Substitutions in a minibinder against an actinomycete Hsp90 ATPase activator homologue

A tryptophan at the very end of the target chain marks one edge of the binding site, which extends across a helical stretch to a loop phenylalanine. The target is an Activator of Hsp90 ATPase homologue 1/2-like C-terminal domain-containing protein from Actinomycetes, and the binder is a helical protein of 85 residues. Every structure, gain, loss and tie described here is computed, not measured.

Target sequence: MTTRPPGDPGLTTARSSSTARTDRGYSTSYTVEQSPEEVFAAILDVRAWWTGQVEGRTDEVGAEFSYRHPPQHYSLQRVVELEPGRRVVWRVTDSHLSFISEPGEWTGSEIVFDIVSAAGGTELRFTHVGLVPDVECFDACSMAWVHYVNGSLRSLITTGAGLPDPW

Starting binder: MKLTKEERKEAKEIIKEFFELTKDIDLPYYLFGGKLAHIYFFVDIDYDKLAEKVRKMIDKVDEYIGDRMKEAYEIFMKLVKIILK

Backbone model:
């Protein structure tokens, strides 16, 4: 009987969190004073912060919503996890990014929001699993996520309004 | 006025460098992160929109960066030269 410690007690944790985030995909995080429930509600209100053209349900497991930012971006997300006040996960089921040689590059990736109680507030942890530095859109897509997640979503959480499309 | 392959490569590297220089500064990062992502997208797909976006960004760079961050300003002006010739 081999005992594999869950999360390897006191060892793999040393370097694993930063390496795991890098190996898994683009990630960012921040803390807000709002409650986990307020953060969760803001994430689900996708049209308010991911300000391209959003069509479909965003607040129900199994639902799909499309995001378009013509001419460069089309993607289709299926909501695969909703844990109120704790976690939201989308699976990208279709995509077309017109500026890269493999336009379906997002397909099969996951977009993950983790919400964690923290000292002085709530920490939002965002990860785009599969968006690693070696994929073609990493630079452009990570720059865009800074605007939408660190800018627009954070503004929605803290002020009640997202940011306008920068163009 | 299309960009050559070499110009597009250089423009993308400059945009990345400008982003790295400005992302940790106490500036409204939503003014640059989103804008930089959009002009990065257009480098390869739509010169007219690229030029339009770069031109609109000049005023924001002058306002928020200007002389206070000479390196970042010079990097952005290199981009302007490549794009707006």
């Amino acid at each position: 009987m081999t005992t594999r410690p869950p999360g390897d007690p006191g060892l793999t944790t040393a370097r694993s969190s930063s390496t795991a985030r890098t190996d898994r995909g683009y990630s960012t995080s921040y803390t807000v004073e709002q409650s986990p429930e307020e953060v969760f509600a803001a994430i689900l209100d996708v049209r308010a912060w991911w300000t391209g053209q959003v069509e479909g349900r965003t607040d129900e497991v199994g639902a799909e919503f499309s995001y378009r930012h013509p001419p460069q971006h089309y993607s289709l997300q299926r909501v695969v996890e909703l844990e109120p006040g704790r976690r939201v996960v989308w699976r990208v089921t279709d995509s077309h990014l017109s500026f890269i040689s493999e336009p379906g590059e997002w397909t099969g990736s996951e977009i993950v929001f983790d919400i964690v109680s923290a000292a002085g507030g709530t920490e939002l942890r965002f990860t785009h699993v599969g968006l690693v530095p070696d994929v073609e859109c990493f630079d452009a897509c990570s720059m865009a996520w800074v605007h939408y997640v660190n800018g627009s979503l954070r503004s929605l959480i803290t002020t009640g309004a997202g940011l306008p499309d920068p163009w | 006025m299309k960009l050559t392959k070499e110009e597009r490569k250089e423009a993308k590297e400059i945009i990345k460098e400008f982003f790295e220089l400005t992302k940790d500064i106490d500036l409204p990062y939503y003014l640059f992160g989103g804008k930089l992502a959009h002009i990065y997208f257009f480098v390869d797909i739509d010169y007219d929109k690229l030029a339009e976006k770069v031109r609109k960004m000049i005023d924001k760079v002058d306002e928020y960066i200007g002389d206070r961050m000479k390196e970042a300003y010079e990097i952005f002006m290199k981009l302007v030269k490549i794009i707006l010739k």

At the outset, the binder's first helix and the loop after it lie along target Asp139 to Gly151. Its second helix spans the site from target Phe99 to Trp167, and its third also reaches Trp167. Each variant is built on and compared with the reference, the best design up to that point.

Variant 1. Y40I replaces a second-helix tyrosine that packs against target Asp139, Ala140 and Met143. The variant's affinity is estimated to be far lower than that of the reference. No reliable bound arrangement emerges. A short, branched side chain probably cannot cover the surface that the tyrosine does.

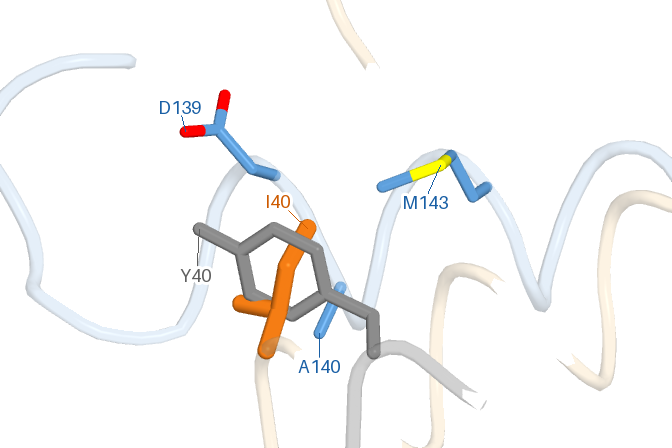
Y40I, overlaid on the reference pose, beside target Asp139, Ala140 and Met143, with the old side chain gray, the new one orange and target residues blue. The close-ups each come from a single predicted structure, whose polar contacts are dashed; the text goes by what most predictions agree on, which may be fewer bonds.

Variant 2. Y40F removes only the hydroxyl from the same tyrosine. Introduced into the reference, it produces a large predicted loss in binding. The binder again has no dependable placement, so a ring alone seems insufficient. The hydroxyl may suit the polar surroundings of target Asp139, although no hydrogen bond is identified for it.

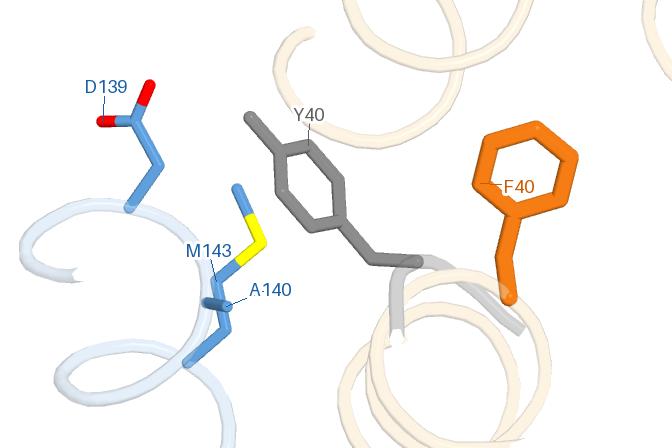
Y40F beside target Asp139, Ala140 and Met143.

Variant 3. F19W enlarges a first-helix ring resting on target Met143 and Val146. The modelled interface is far better than that of the reference, and F19W is carried forward. Tryptophan keeps both partners and plausibly covers this nonpolar patch more fully. Binder Leu36 now meets Met143 and binder Lys56 meets target Trp167, while binder His38 loses its packing and hydrogen bond with Trp167.

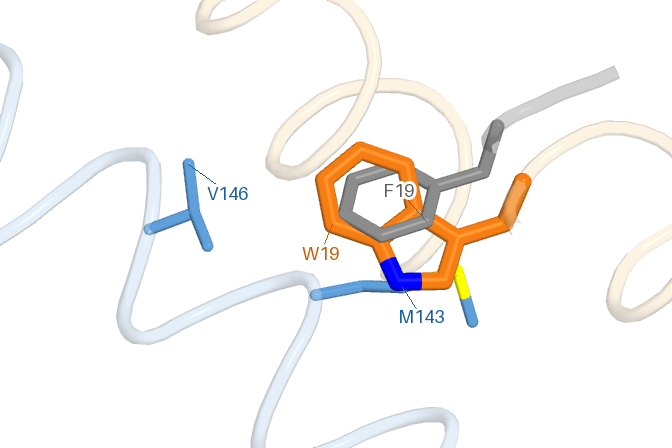
F19W with target Met143 and Val146.

Variant 4. G34A adds a methyl group to a second-helix glycine that grazes target Met143, His147 and Pro166. With it, the binder is expected to bind much less tightly. Alanine still brushes His147 and Pro166, but binder Ile15 and Leu36 come off Met143, and binder Ala37 comes off target Ala144. The helix may approach too closely here to allow a side chain.

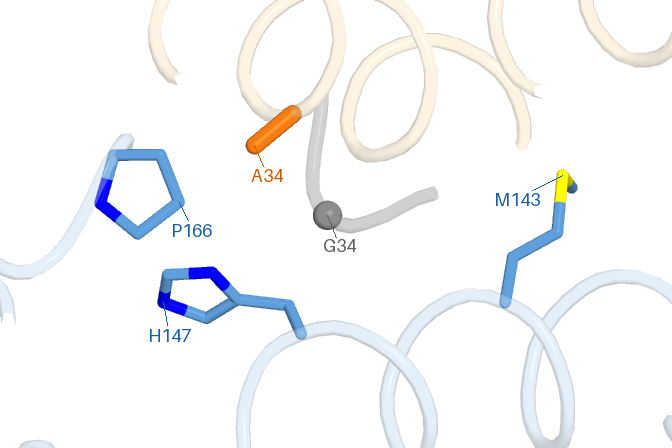
G34A with target Met143, His147 and Pro166.

Variant 5. F41L replaces a second-helix ring that packs against target Gln72, Phe99 and Ala140. Where this substitution is made, predicted affinity slips. Leucine retains only Phe99, suggesting a poorer fit to the recess. Binder His38 recovers its contacts with target Trp167, but binder Leu36 leaves target Met143 and binder Phe42 leaves target Pro71.

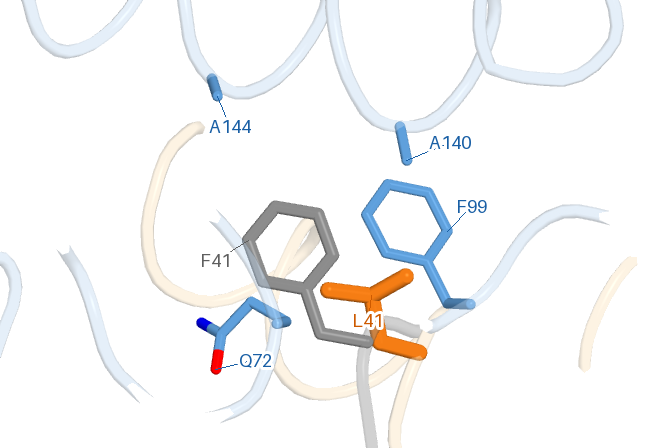
F41L with target Gln72, Phe99, Ala140 and Ala144.

Variant 6. K35L replaces a second-helix lysine that hydrogen bonds to the backbone of target Pro166 and lies against Trp167. Affinity is estimated to fall far below that of the reference. The complex cannot be modelled with confidence. Leucine offers nonpolar surface but no side-chain donor, so the lost hydrogen bond is a likely cause.

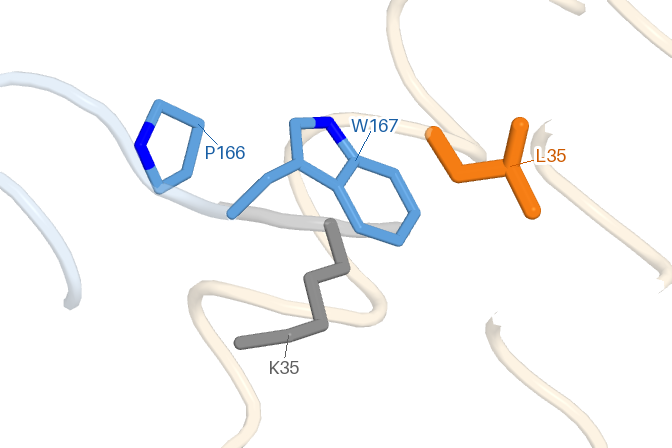
K35L, overlaid on the reference pose, near target Pro166 and Trp167.

Variant 7. F41Y adds a hydroxyl to the ring that contacts target Gln72, Phe99 and Ala140. In the reference, this produces a large computed loss in binding. No convincing bound position is found. The recess may lack either room for the hydroxyl or a partner for it.

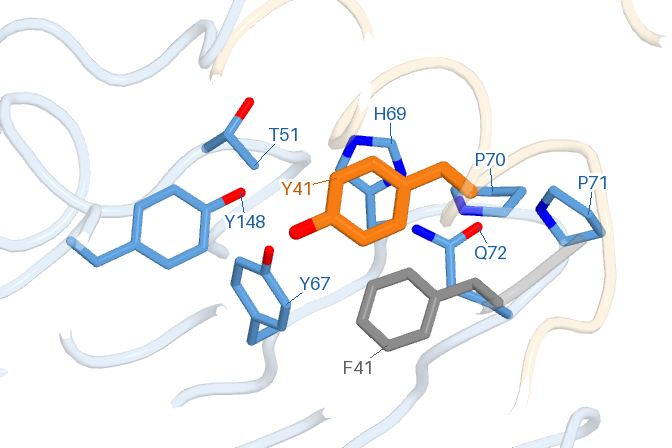
F41Y, overlaid on the reference pose, among target Thr51, Tyr67, His69, Pro70, Pro71, Gln72 and Tyr148.

Variant 8. Y30Q/Y40M replaces two tyrosines. In the reference, loop residue Tyr30 skims target Val146, His147 and Asn150, while Tyr40 packs against target Phe99, Ala140 and Met143. The modelled interface is far worse. The binder shifts, with Gln30 just reaching Val146 and Met40 just reaching Ala140. Binder His38 meets target Tyr148, but binder Lys35 loses its hydrogen bond, and Leu36 and Ala37 lose packing. Earlier results make Y40M a suspect, though the two effects cannot be separated.

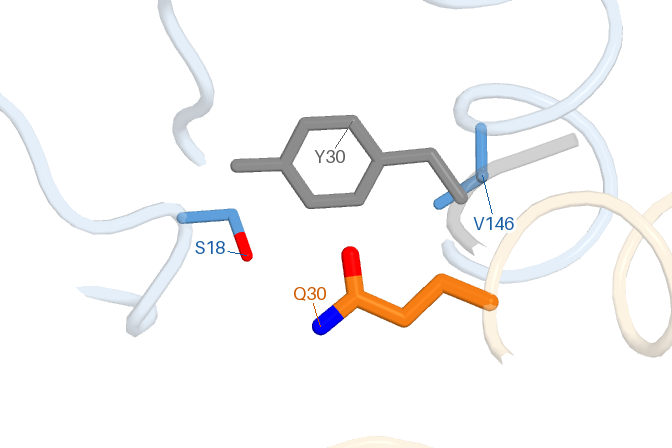
Y30Q, with the reference overlaid on the variant's pose, near target Ser18 and Val146.

Variant 9. F41N puts a small amide in place of the ring between target Gln72, Phe99 and Ala140. The binder is expected to bind much less tightly. Its placement becomes uncertain, probably because asparagine is too short and polar to supply the packing.

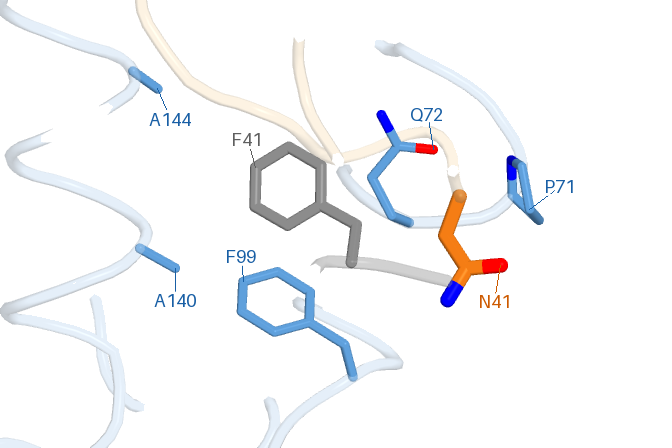
F41N, overlaid on the reference pose, with target Pro71, Gln72, Phe99, Ala140 and Ala144.

Variant 10. L31G removes a loop side chain that has no persistent contact with the target. Predicted affinity is essentially preserved, and the reference stays as it is. Glycine lightly touches target His147. The leucine apparently contributes little to the interface.

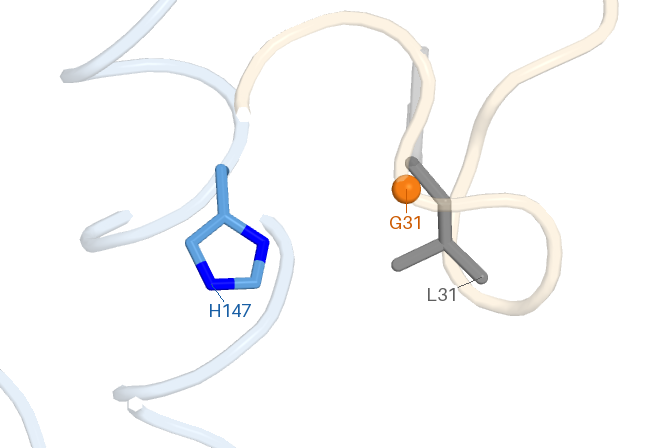
L31G near target His147.

Variant 11. K16R exchanges a first-helix lysine that packs against target Asp139 and forms a salt bridge with it. The variant's affinity is estimated to be close to that of the reference, which is retained. Arginine makes both interactions too, suggesting that either long, positive side chain serves.

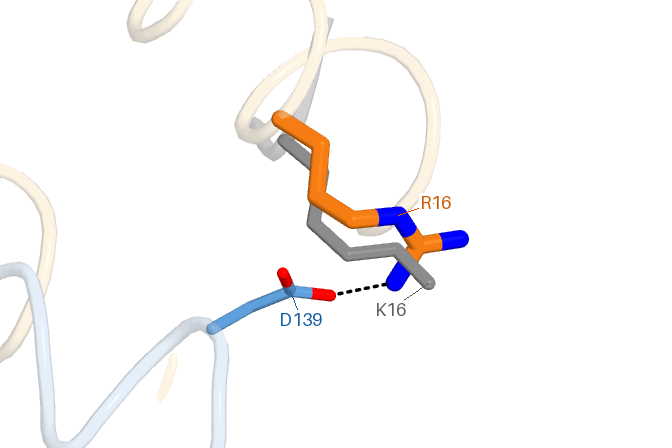
K16R with target Asp139.

Variant 12. L31A/D44Y changes the loop leucine, which has no steady partner, and a second-helix aspartate at the fringe of target Phe99. Together they produce a large predicted loss in binding. No trustworthy complex results. Since position 31 tolerates glycine, D44Y is the likelier cause, but it is not tested alone.

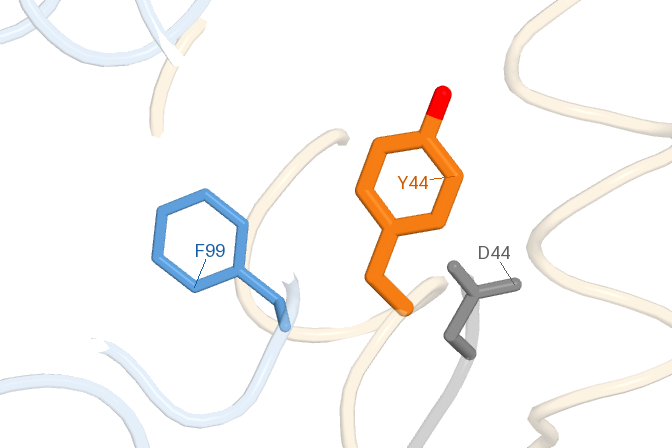
D44Y near target Phe99.

Variant 13. Y30P/F41I changes the loop tyrosine that skims target Val146, His147 and Asn150, and the phenylalanine against target Gln72, Phe99 and Ala140. The modelled interface is better than that of the reference, and both substitutions are carried forward. Pro30 packs against target Gly151, and Ile41 keeps all three partners of the ring. Binder His38 regains its packing and hydrogen bond with target Trp167, and binder Tyr40 regains target Asp139, while binder Phe42 leaves target Pro71. Proline may stiffen the loop and isoleucine may fit the recess well, but neither can be credited separately.

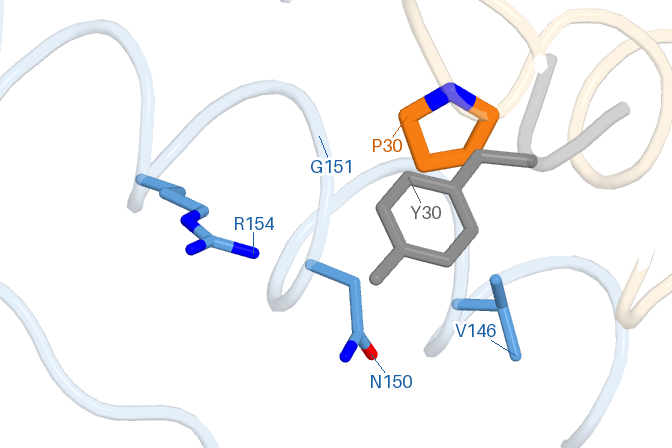
Y30P with target Val146, Asn150, Gly151 and Arg154.

Variant 14. I41L moves the branch point of the side chain now contacting target Gln72, Phe99 and Ala140. The binder is expected to bind much less tightly. Leucine misses Ala140, as it does in variant 5, so shape seems to matter beyond hydrophobicity. Binder Tyr40 also loses target Asp139, binder Ile45 loses Phe99, and binder Glu20 comes close to the like charge of Asp139.

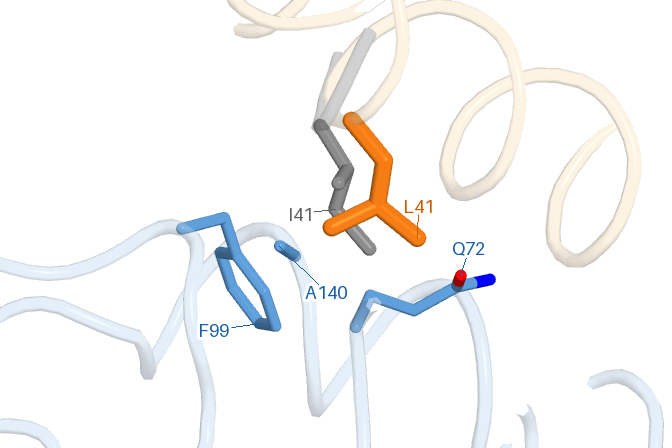
I41L with target Gln72, Phe99 and Ala140.

Variant 15. K60I replaces a third-helix lysine with no lasting target contact. Where it is made, predicted affinity climbs, and the variant becomes the reference. Isoleucine just reaches target Trp167, and binder Lys35 gains packing against target Pro166. A more nonpolar setting may help seat the target's tail, though such light contact explains the gain only partly.

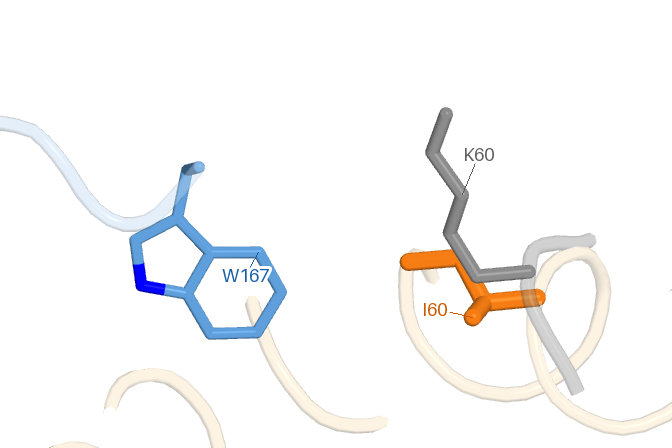
K60I near target Trp167.

Variant 16. W19D replaces the indole on target Met143 and Val146 with a carboxylate. Affinity is estimated to be far lower than that of the reference. The binder has no well-defined position on the target. A small, charged group presumably leaves the nonpolar patch uncovered and is costly to bury.

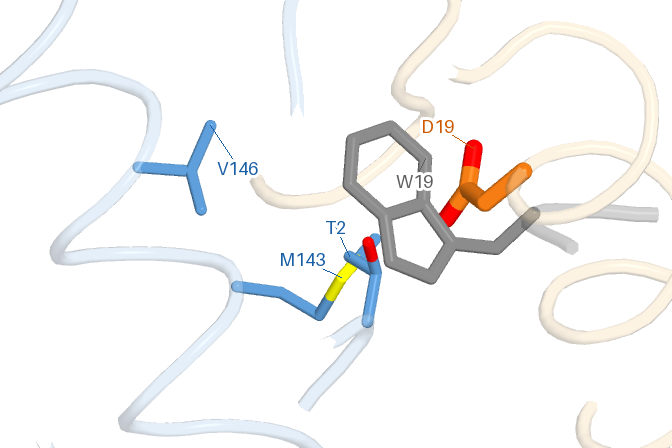
W19D with target Thr2, Met143 and Val146.

Variant 17. D44A/Y47F changes the aspartate bordering target Phe99 and a third-helix tyrosine without a steady target partner. The pair produces a large computed loss in binding. Ala44 still grazes Phe99, and Phe47 packs against target Pro71. Farther away, binder Tyr29 loses target Gly151, binder Pro30 loses target Val146, and binder His38 loses its hydrogen bond to target Trp167. The local contacts do not explain these distant losses.

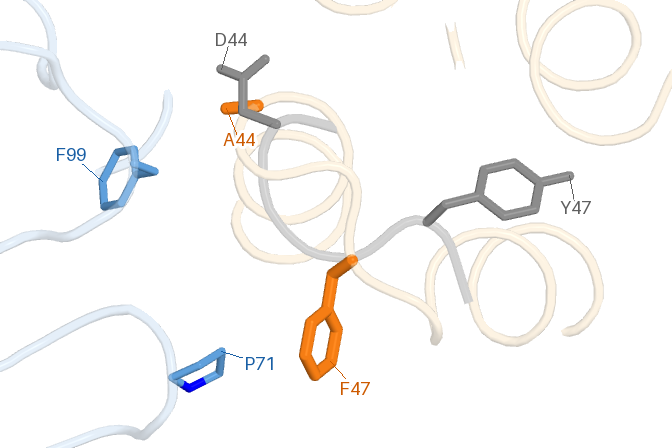
D44A/Y47F with target Pro71 and Phe99.

Variant 18. Y47F/M69N changes the third-helix tyrosine and a loop methionine, neither in regular contact with the target. The modelled interface is about equal to that of the reference, which is retained. Neither new residue engages the target, and binder Tyr29 loses target Gly151. Y47F thus appears tolerable, pointing to D44A in variant 17, although the different accompanying substitutions leave this uncertain.

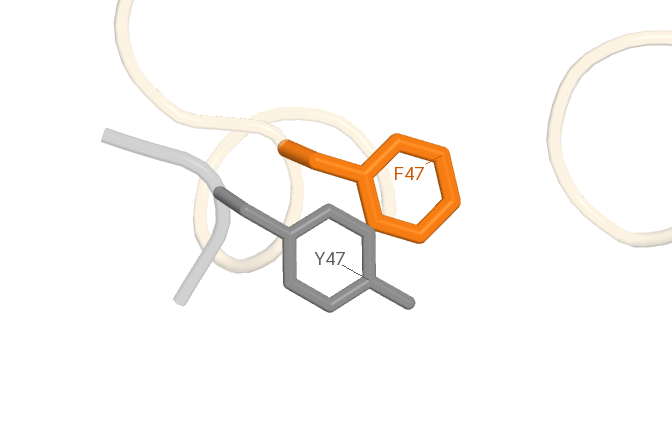
Y47F, with no target residue near enough to be drawn.

The best design overall is variant 15, which carries F19W/Y30P/F41I/K60I. It is predicted to bind far better than the starting design, with a confidently modelled interface.

Final binder: MKLTKEERKEAKEIIKEFWELTKDIDLPYPLFGGKLAHIYIFVDIDYDKLAEKVRKMIDIVDEYIGDRMKEAYEIFMKLVKIILK

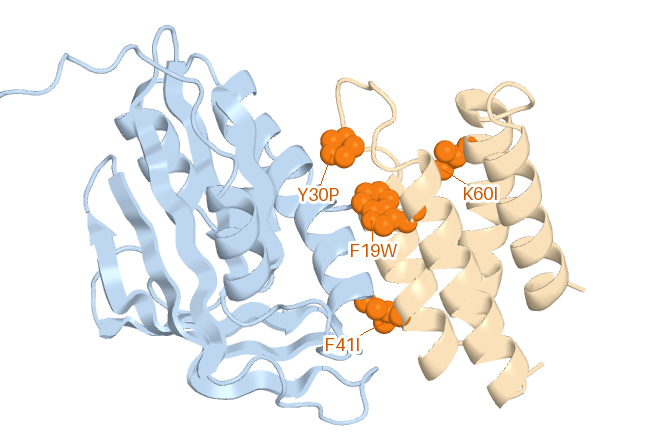
The final complex, with the target pale blue, the binder pale orange and side chains that differ from the start as orange spheres.

Along the target's helical stretch, the predictions favor a large aromatic residue at binder position 19, with tryptophan the best of those tried over Met143 and Val146. They also favor tyrosine at 40 and accept lysine or arginine at 16, opposite target Asp139. The recess at target Gln72, Phe99 and Ala140 takes phenylalanine at 41, or isoleucine when accompanied by proline at 30, which lies against target Val146, Asn150 and Gly151.

At the target's tail, the predictions favor lysine at 35 to bond with the Pro166 backbone and isoleucine at 60 beside Trp167. In the final model, that tryptophan also hydrogen bonds to binder His38 and packs against binder Lys35, Ile39, Lys53, Lys56 and Met57.

The predictions argue against aspartate at 19, even a methyl group at Gly34, leucine at 35, the tested replacements for Tyr40, and leucine, tyrosine or asparagine at 41. Keeping Asp44 looks prudent, though it is only ever changed in pairs. Binder positions 31, 47 and 69 appear more forgiving, with no gain predicted from the substitutions tried there.